# Reading the interface of a minibinder for ribosomal protein L7/L12

The target is Streptococcus 50S ribosomal protein L7/L12, or possibly one domain of it: MLDIRIETIDTKSMTYKILRKYSALPFSQLKLRIENHDPVMVVDDLKLDELRRVRELIYELSGIGTEVTIKDSTGIITLGVLHNIISSYEGIMADIEELDALIFDEED

The starting design is a minibinder of 74 residues: SPYEGVTFKQAFQALNQLARMLRKLAKKNGLAREIKEIIEALLEAYAVLTPGEVKQAVDQAGAEFERMVREKNN

Predicted complex (target, then binder):
């Protein structure tokens, strides 16, 4: 599991607006989690689409000066590390697609 | 243990490297179905194994598969 915590908020209203695009939590729950330094979002790091959504969230928050911490089972990771994980996963999916094509050709 | 302290990034990178190597060998040796099943099983193992245990499984699968390909080609 990958968790995302808000460290500092530069533009409060924009931070909540962005978080609401990616989280189903009510505003009161988002506020409480930010105040307590609890995760505002937790995603399954085995789902490529969820990893991509986290990258987008962090990119938007960084763009308005809101700092976040990303944590996986081994500790805190950077956005660059997240990008590398996504790129590795994308490579595995591309290799599976190629194998599917080879299997289809063999069965013909 | 060389698997102590393995990160999630390192485990995915190891699987990606194995998948790339196996895909190239699958085309030459007609093993695409078997290789796909190995890769998919290793991806599913992330749900129940630590990153170190996954990397260990990836390394073992790579060694076993290279031996299997040599035997088939000889």
């Amino acid at each position: 599991m990958l968790d995302i915590r808000i460290e500092t908020i530069d533009t409060k209203s924009m931070t909540y607006k962005i978080l609401r695009k990616y989280s189903a939590l009510p505003f009161s729950q988002l506020k409480l989690r930010i105040e307590n330094h609890d995760p505002v979002m937790v995603v399954d790091d085995l789902k490529l689409d969820e990893l991509r959504r986290v990258r987008e969230l962090i990119y938007e928050l960084s763009g308005i000066g809101t700092e976040v911490t990303i944590k996986d089972s081994t500790g805190i990771i950077t956005l660059g590390v997240l990008h590398n994980i996504i790129s590795s996963y994308e490579g595995i999916m591309a290799d599976i697609e190629e194998l599917d094509a080879l299997i289809f050709d063999e069965e013909d | 243990s060389p698997y102590e302290g393995v990160t999630f990034k390192q485990a995915f990178q190891a699987l990606n490297q194995l998948a790339r190597m196996l895909r190239k060998l699958a085309k030459k040796n007609g093993l695409a179905r078997e290789i796909k099943e190995i890769i998919e099983a290793l991806l599913e193992a992330y749900a129940v194994l630590t990153p170190g245990e996954v990397k260990q499984a990836v390394d073992q699968a790579g060694a076993e598969f290279e031996r299997m390909v040599r035997e088939k080609n000889n």

The site lies mainly along a helical stretch of the target, from Val81 to Glu107, with Leu46 contributing from a loop. Its nonpolar side chains, including Ile85, Ile92, Ile96, Leu99 and Leu102, are interspersed with acidic ones such as Asp95, Asp100 and Glu107. The binder meets this surface with its first two helices.

All structures and outcomes here are computed rather than measured, with each effect judged by comparing predicted interfaces. Each variant makes one replacement in the parent sequence, meaning the best design up to that point.

## Leu43Tyr

Where does Leu43Tyr stand relative to the parent sequence in binding the target? It is predicted to fall behind. Leu43, in the binder's second helix, rests against the target's Tyr89. With tyrosine there, the binder cannot be placed reliably on the target, perhaps because a rigid ring with a hydroxyl fits poorly in leucine's space. Leucine stays.

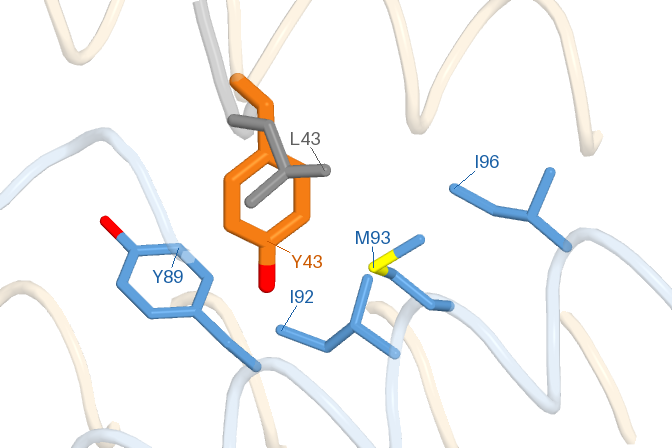
Leu43Tyr is shown with the old side chain in gray, the new one in orange, and target residues Tyr89, Ile92, Met93 and Ile96 in blue. In every panel, a dashed line is a polar contact in that particular model; some don't hold up in repeat predictions, and the text doesn't count them.

## Ala32Gly

What verdict describes the predicted effect of Ala32Gly on binding? Decline. Ala32, in the binder's second helix, sits against the target's Leu102, whereas the variant has no dependable bound arrangement. Glycine removes the methyl group and tends to loosen helices, and either effect could be responsible. Alanine is kept.

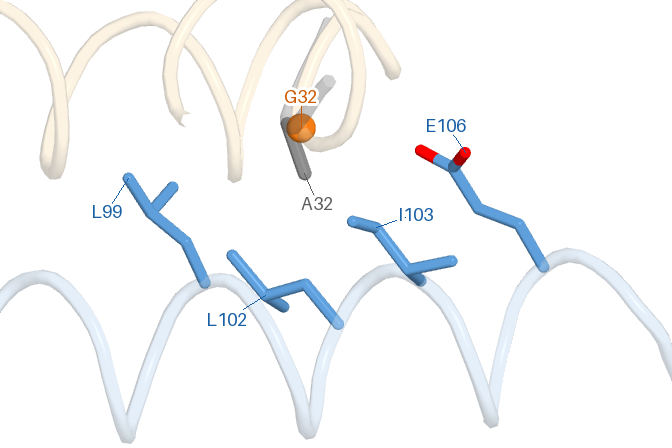
Ala32Gly is shown with target residues Leu99, Leu102, Ile103 and Glu106.

## Arg20Lys

How does Arg20Lys affect this binder? It is expected to underperform the parent sequence. Arg20, in the binder's first helix, is linked to the target's Asp95 by a backbone hydrogen bond. Lysine preserves the positive charge, yet the variant's placement is uncertain. Charge alone seems insufficient, though the contacts do not show why. Arginine remains.

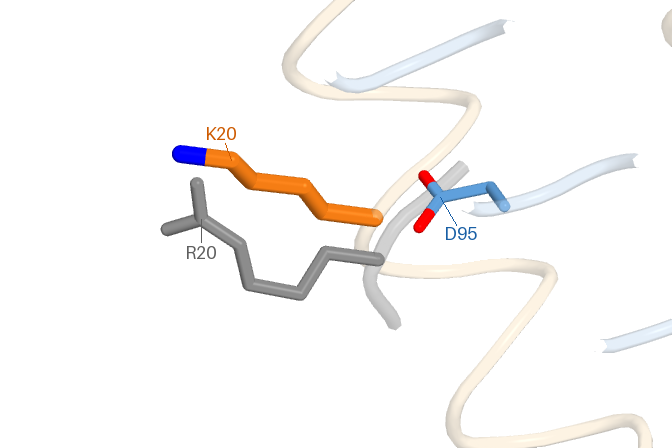
Arg20Lys is shown beside the target's Asp95.

## Ala47Trp

Where does Ala47Trp rank against the parent sequence? Its predicted binding is weaker. Ala47, in the binder's second helix, only grazes the target's Leu46. Tryptophan offers much more nonpolar surface, but no convincing complex emerges, which suggests too little room for it beside the target's loop. The replacement is dropped.

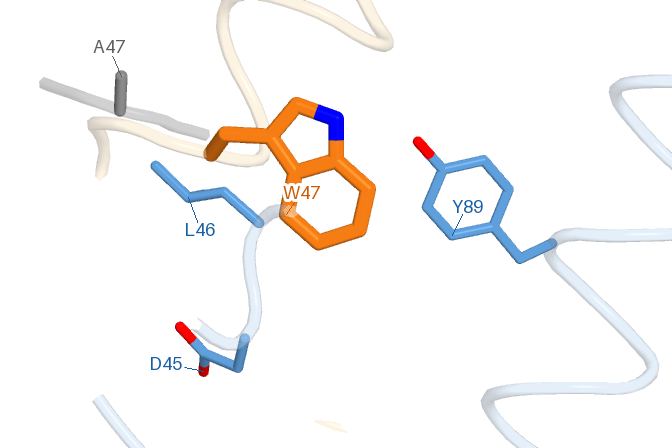
Ala47Trp is shown with target residues Asp45, Leu46 and Tyr89.

## Gln13Glu

What change in binding is predicted for Gln13Glu? Negligible. Gln13, in the binder's first helix, just brushes the target's Ser88, and glutamate does the same. The two have similar shapes, and the new charge probably stays in water at the edge of the site. The parent sequence is unchanged.

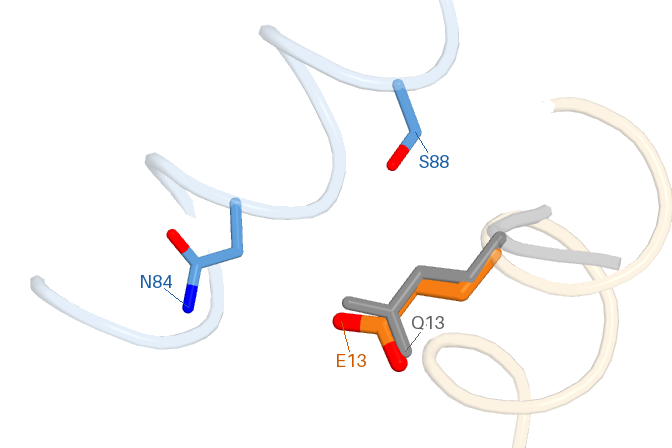
Gln13Glu is shown with target residues Asn84 and Ser88.

## Phe8Tyr

How does the binder fare with Phe8Tyr? It is predicted to do worse than the parent sequence. Phe8, in the binder's first helix, nestles among the target's Asp45, Leu46 and Ile85. Tyrosine adds only a hydroxyl, yet leaves the binding geometry unresolved. Burying that polar group without a hydrogen-bond partner may be costly. Phenylalanine stays.

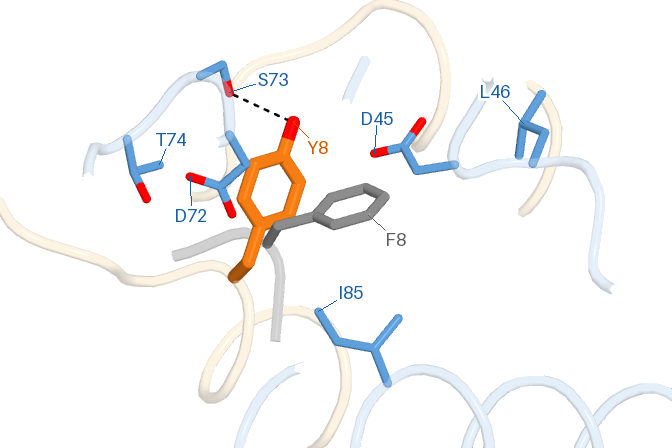
Phe8Tyr is shown with target residues Asp45, Leu46, Asp72, Ser73, Thr74 and Ile85.

## Ala26Gly

Is Ala26Gly ahead of the parent sequence, behind it or level with it? In predicted binding, it is behind. Ala26, in the binder's first helix, lightly touches the target's Leu99 and Leu102, and the glycine variant has no well-defined position on the target. With so little contact to lose, a less stable helix is a plausible cause. Alanine is retained.

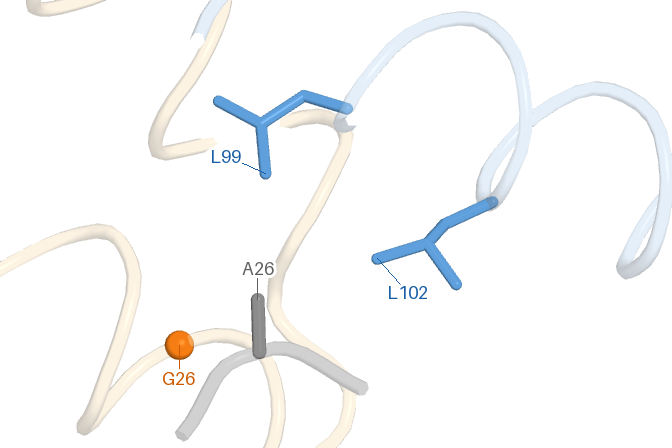
Ala26Gly is shown with target residues Leu99 and Leu102.

## Thr50Ser

Which word sums up the modelled binding effect of Thr50Ser? Decline. Thr50 lies in a binder loop and makes no consistent contact with the target, yet serine leaves the complex uncertain. The interface contacts do not explain this result. Threonine stays.

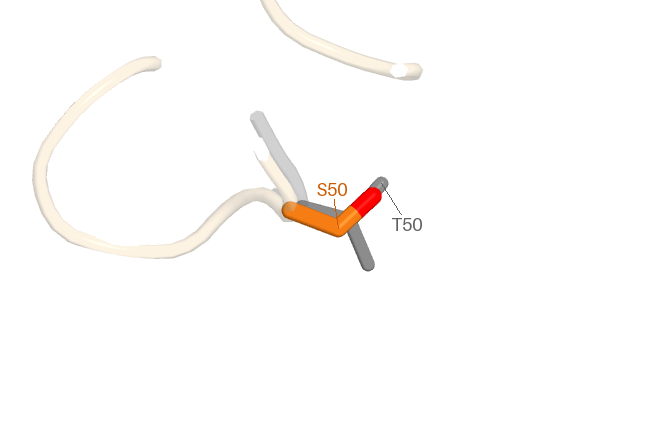
Thr50Ser is shown with no target residue close enough to be drawn.

## Phe12Tyr

How does Phe12Tyr compare with the parent sequence? It is expected to bind less well. Phe12, in the binder's first helix, lies against the target's Tyr89 and Ile92, while the variant yields no trustworthy complex. Tyrosine is longer and more polar, and this largely nonpolar patch may tolerate neither change. The replacement is set aside.

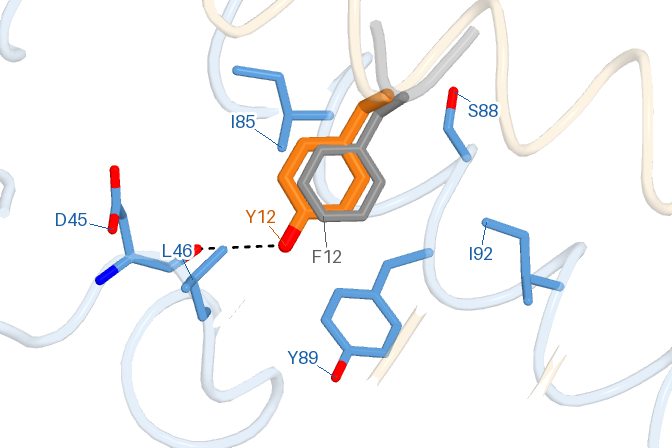
Phe12Tyr is shown with target residues including Ile85, Ser88, Tyr89 and Ile92.

## Phe12Leu

Where does Phe12Leu stand relative to the parent sequence? It comes out ahead in predicted binding. Leucine keeps the contacts that phenylalanine makes with the target's Tyr89 and Ile92, and adds Ile85 and Ser88. A smaller, more flexible nonpolar side chain seems to settle between these turns of the target helix better than either aromatic ring does. This variant becomes the parent sequence.

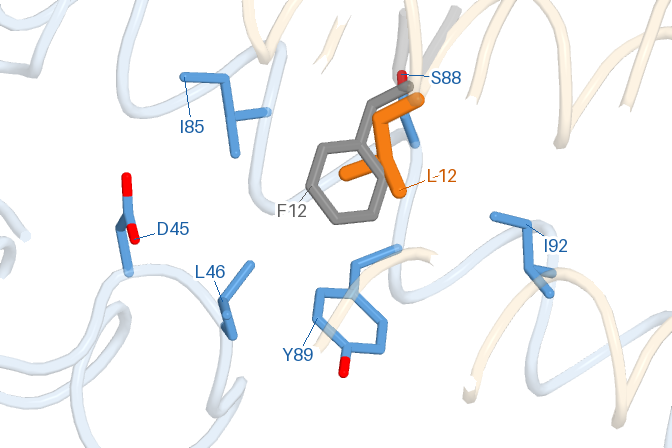
Phe12Leu is shown with target residues including Ile85, Ser88, Tyr89 and Ile92.

## Glu40Arg

Put briefly, what is Glu40Arg predicted to do to binding? It brings a steep decline. Glu40, in the binder's second helix, only skims the target's Ile96. A positive charge might seem suited to so acidic a target, but the arginine variant cannot be positioned with any certainty. The faint original contact does not account for a loss this large. Glutamate is kept.

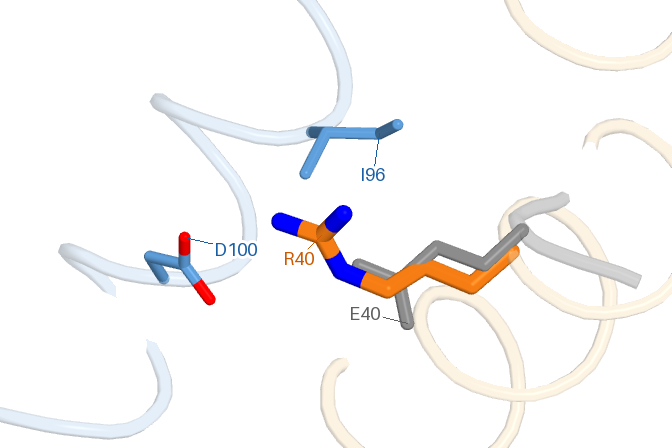
Glu40Arg is shown with target residues Ile96 and Asp100.

## Lys36Ile

How does Lys36Ile affect the binder? It is predicted to underperform the parent sequence by a wide margin. Lys36, in the binder's second helix, lies along the target's Ile96, Leu99, Asp100 and Ile103, and its charged tip forms a salt bridge with Asp100. The variant has no reliable bound arrangement. Isoleucine is nonpolar like lysine's stem but lacks its reach and charge, which probably explains the loss. Lysine remains.

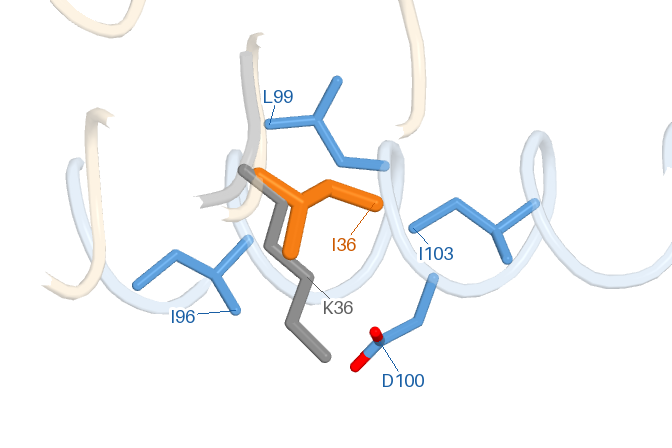
Lys36Ile is laid onto the parent sequence's pose, with target residues Ile96, Leu99, Asp100 and Ile103.

## Ala26Phe

Where does Ala26Phe rank against the parent sequence? Its computed binding is far behind. The binder's Ala26 makes only glancing contact with the target's Leu99 and Leu102, and phenylalanine there gives no credible complex. Light contact need not mean spare room. Taken with the glycine result, this suggests that the position needs a small residue that also supports a helix. Alanine stays.

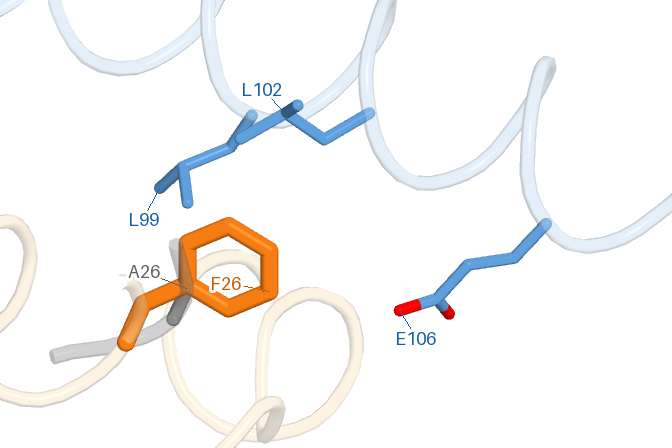
Ala26Phe is shown with target residues Leu99, Leu102 and Glu106.

## Leu43Gly

What word captures the predicted binding effect of Leu43Gly? Decline, and a large one. Glycine removes the binder side chain that leans on the target's Tyr89, and the complex becomes ill-defined. Lost nonpolar packing and a floppier second helix could both contribute. The replacement is not carried forward.

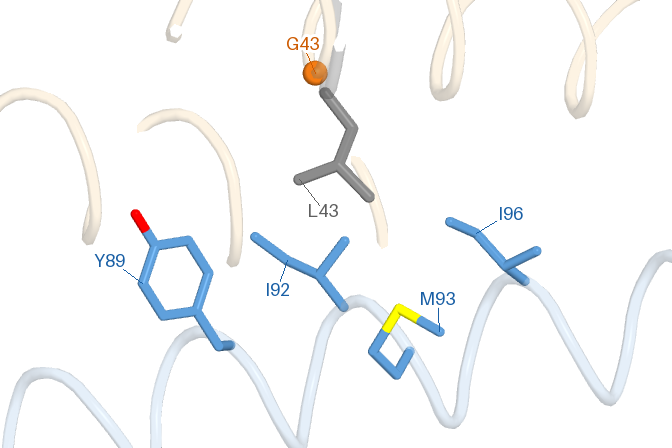
Leu43Gly is shown with target residues Tyr89, Ile92, Met93 and Ile96.

## Leu43Ile

How does the binder fare with Leu43Ile? It is expected to underperform the parent sequence. Isoleucine meets the target's Ile92, whereas leucine meets Tyr89. Contacts also disappear along the binder's first helix: Phe8 loses the target's Asp45, Leu12 loses its Ile92, and Asn16 loses its Gly91. Isoleucine matches leucine in size but branches closer to the backbone, which may shift how both helices sit. Leucine is retained.

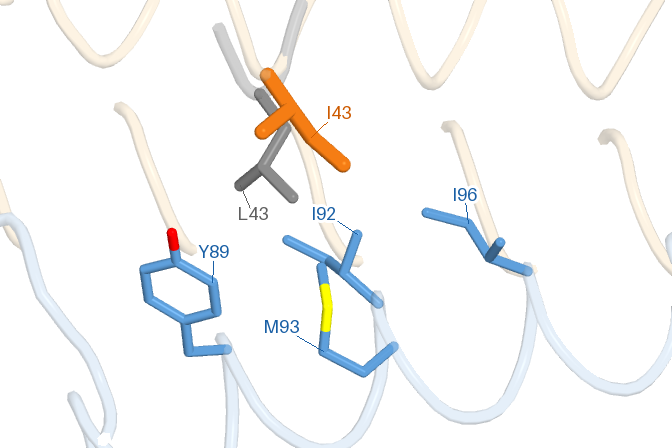
Leu43Ile is shown with target residues Tyr89, Ile92, Met93 and Ile96.

## Ile39Arg

Is Ile39Arg ahead of the parent sequence, behind it or level with it? It is predicted to trail far behind. Ile39, in the binder's second helix, presses against the target's Ile96, in the middle of the nonpolar strip. The variant finds no convincing placement, probably because a long, charged side chain is hard to bury there. Isoleucine stays.

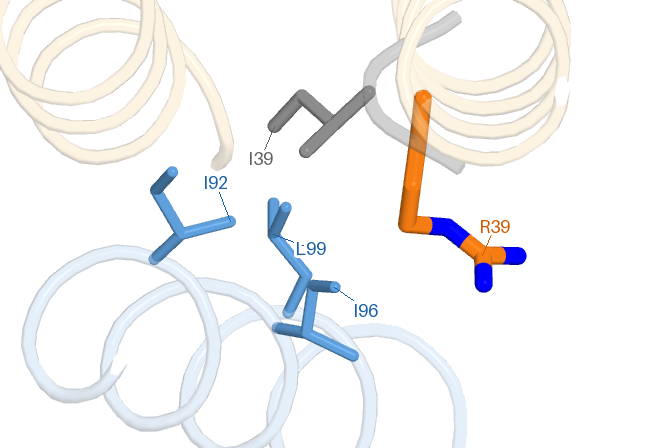
Ile39Arg is laid onto the parent sequence's pose, with target residues Ile92, Ile96 and Leu99.

## Lys9Ala

What is the predicted binding consequence of Lys9Ala? Improvement, and a large one. Lys9, in the binder's first helix, contacts the target's Val81, Asn84 and Ile85, and alanine keeps only Ile85. Elsewhere, the binder's Phe8 gives up the target's Asp45 and gains Thr74, the binder's Leu43 reaches the target's Ile92, and the binder's Ala47 settles against the target's Leu46.

Removing a long, charged side chain from a mostly nonpolar spot may let the whole binder seat better. A residue can therefore touch less of the target while the design improves. This variant, which also carries Leu12, becomes the parent sequence.

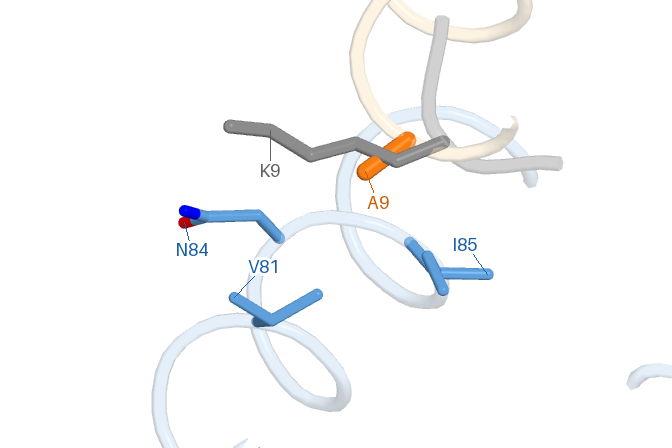
Lys9Ala is shown with target residues Val81, Asn84 and Ile85.

## Ile35Ala

How does Ile35Ala compare with the parent sequence? It is predicted to bind better. Ile35, in the binder's second helix, rests on the target's Leu99, and alanine preserves that contact, so the contacts alone do not explain the gain. Alanine may relieve crowding, or its stronger preference for helices may help. The replacement is carried forward.

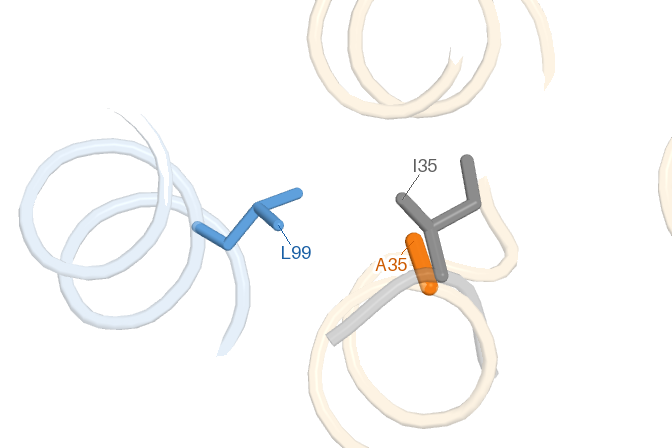
Ile35Ala is shown beside the target's Leu99.

## The resulting design

The best design overall combines Lys9Ala, Phe12Leu and Ile35Ala, and is predicted to bind far better than the starting design.

Its sequence is: SPYEGVTFAQALQALNQLARMLRKLAKKNGLAREAKEIIEALLEAYAVLTPGEVKQAVDQAGAEFERMVREKNN

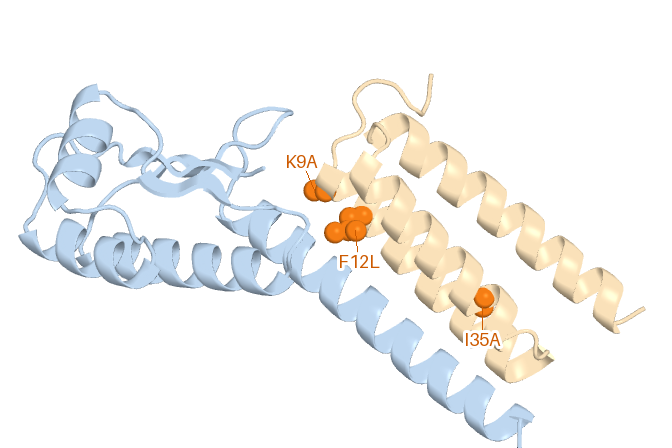
The whole final complex is shown with the target in pale blue, the binder in pale orange, and the side chains changed by Lys9Ala, Phe12Leu and Ile35Ala as orange spheres.

## What this target wants from a binder

The predictions favor two helices that lay closely fitted nonpolar side chains along the target's helical strip. At the center, the binder's Leu12 spans the target's Ile85, Ser88, Tyr89 and Ile92. Binder residues Leu15, Asn16 and Leu43 also converge on the target's Ile92, while the binder's Ile39 covers its Ile96. Leucine is preferred to either aromatic residue tried at position 12, and to tyrosine, glycine or isoleucine at 43. Toward one end, the binder's Phe8 and Tyr46 meet the target's loop residues Thr74 and Leu46, respectively.

Around this core, the predictions favor alanine at binder positions 9, 26, 32, 35 and 47 over the alternatives tried. Long, positive side chains complete the modelled interface, with the binder's Arg23, Arg33 and Lys36 forming salt bridges to the target's Asp95, Glu107 and Asp100, respectively. Of these, only Lys36 is tested by a replacement. The binder's Arg20, Glu40 and Thr50 also appear worth keeping, for less evident reasons.

The predictions disfavor glycine in the binder's helices, large rings at positions 26 and 47, tyrosine at 8, 12 and 43, arginine at 39, and isoleucine in place of the charged Lys36. Every predicted gain in this series comes from a smaller nonpolar side chain that still reaches the target.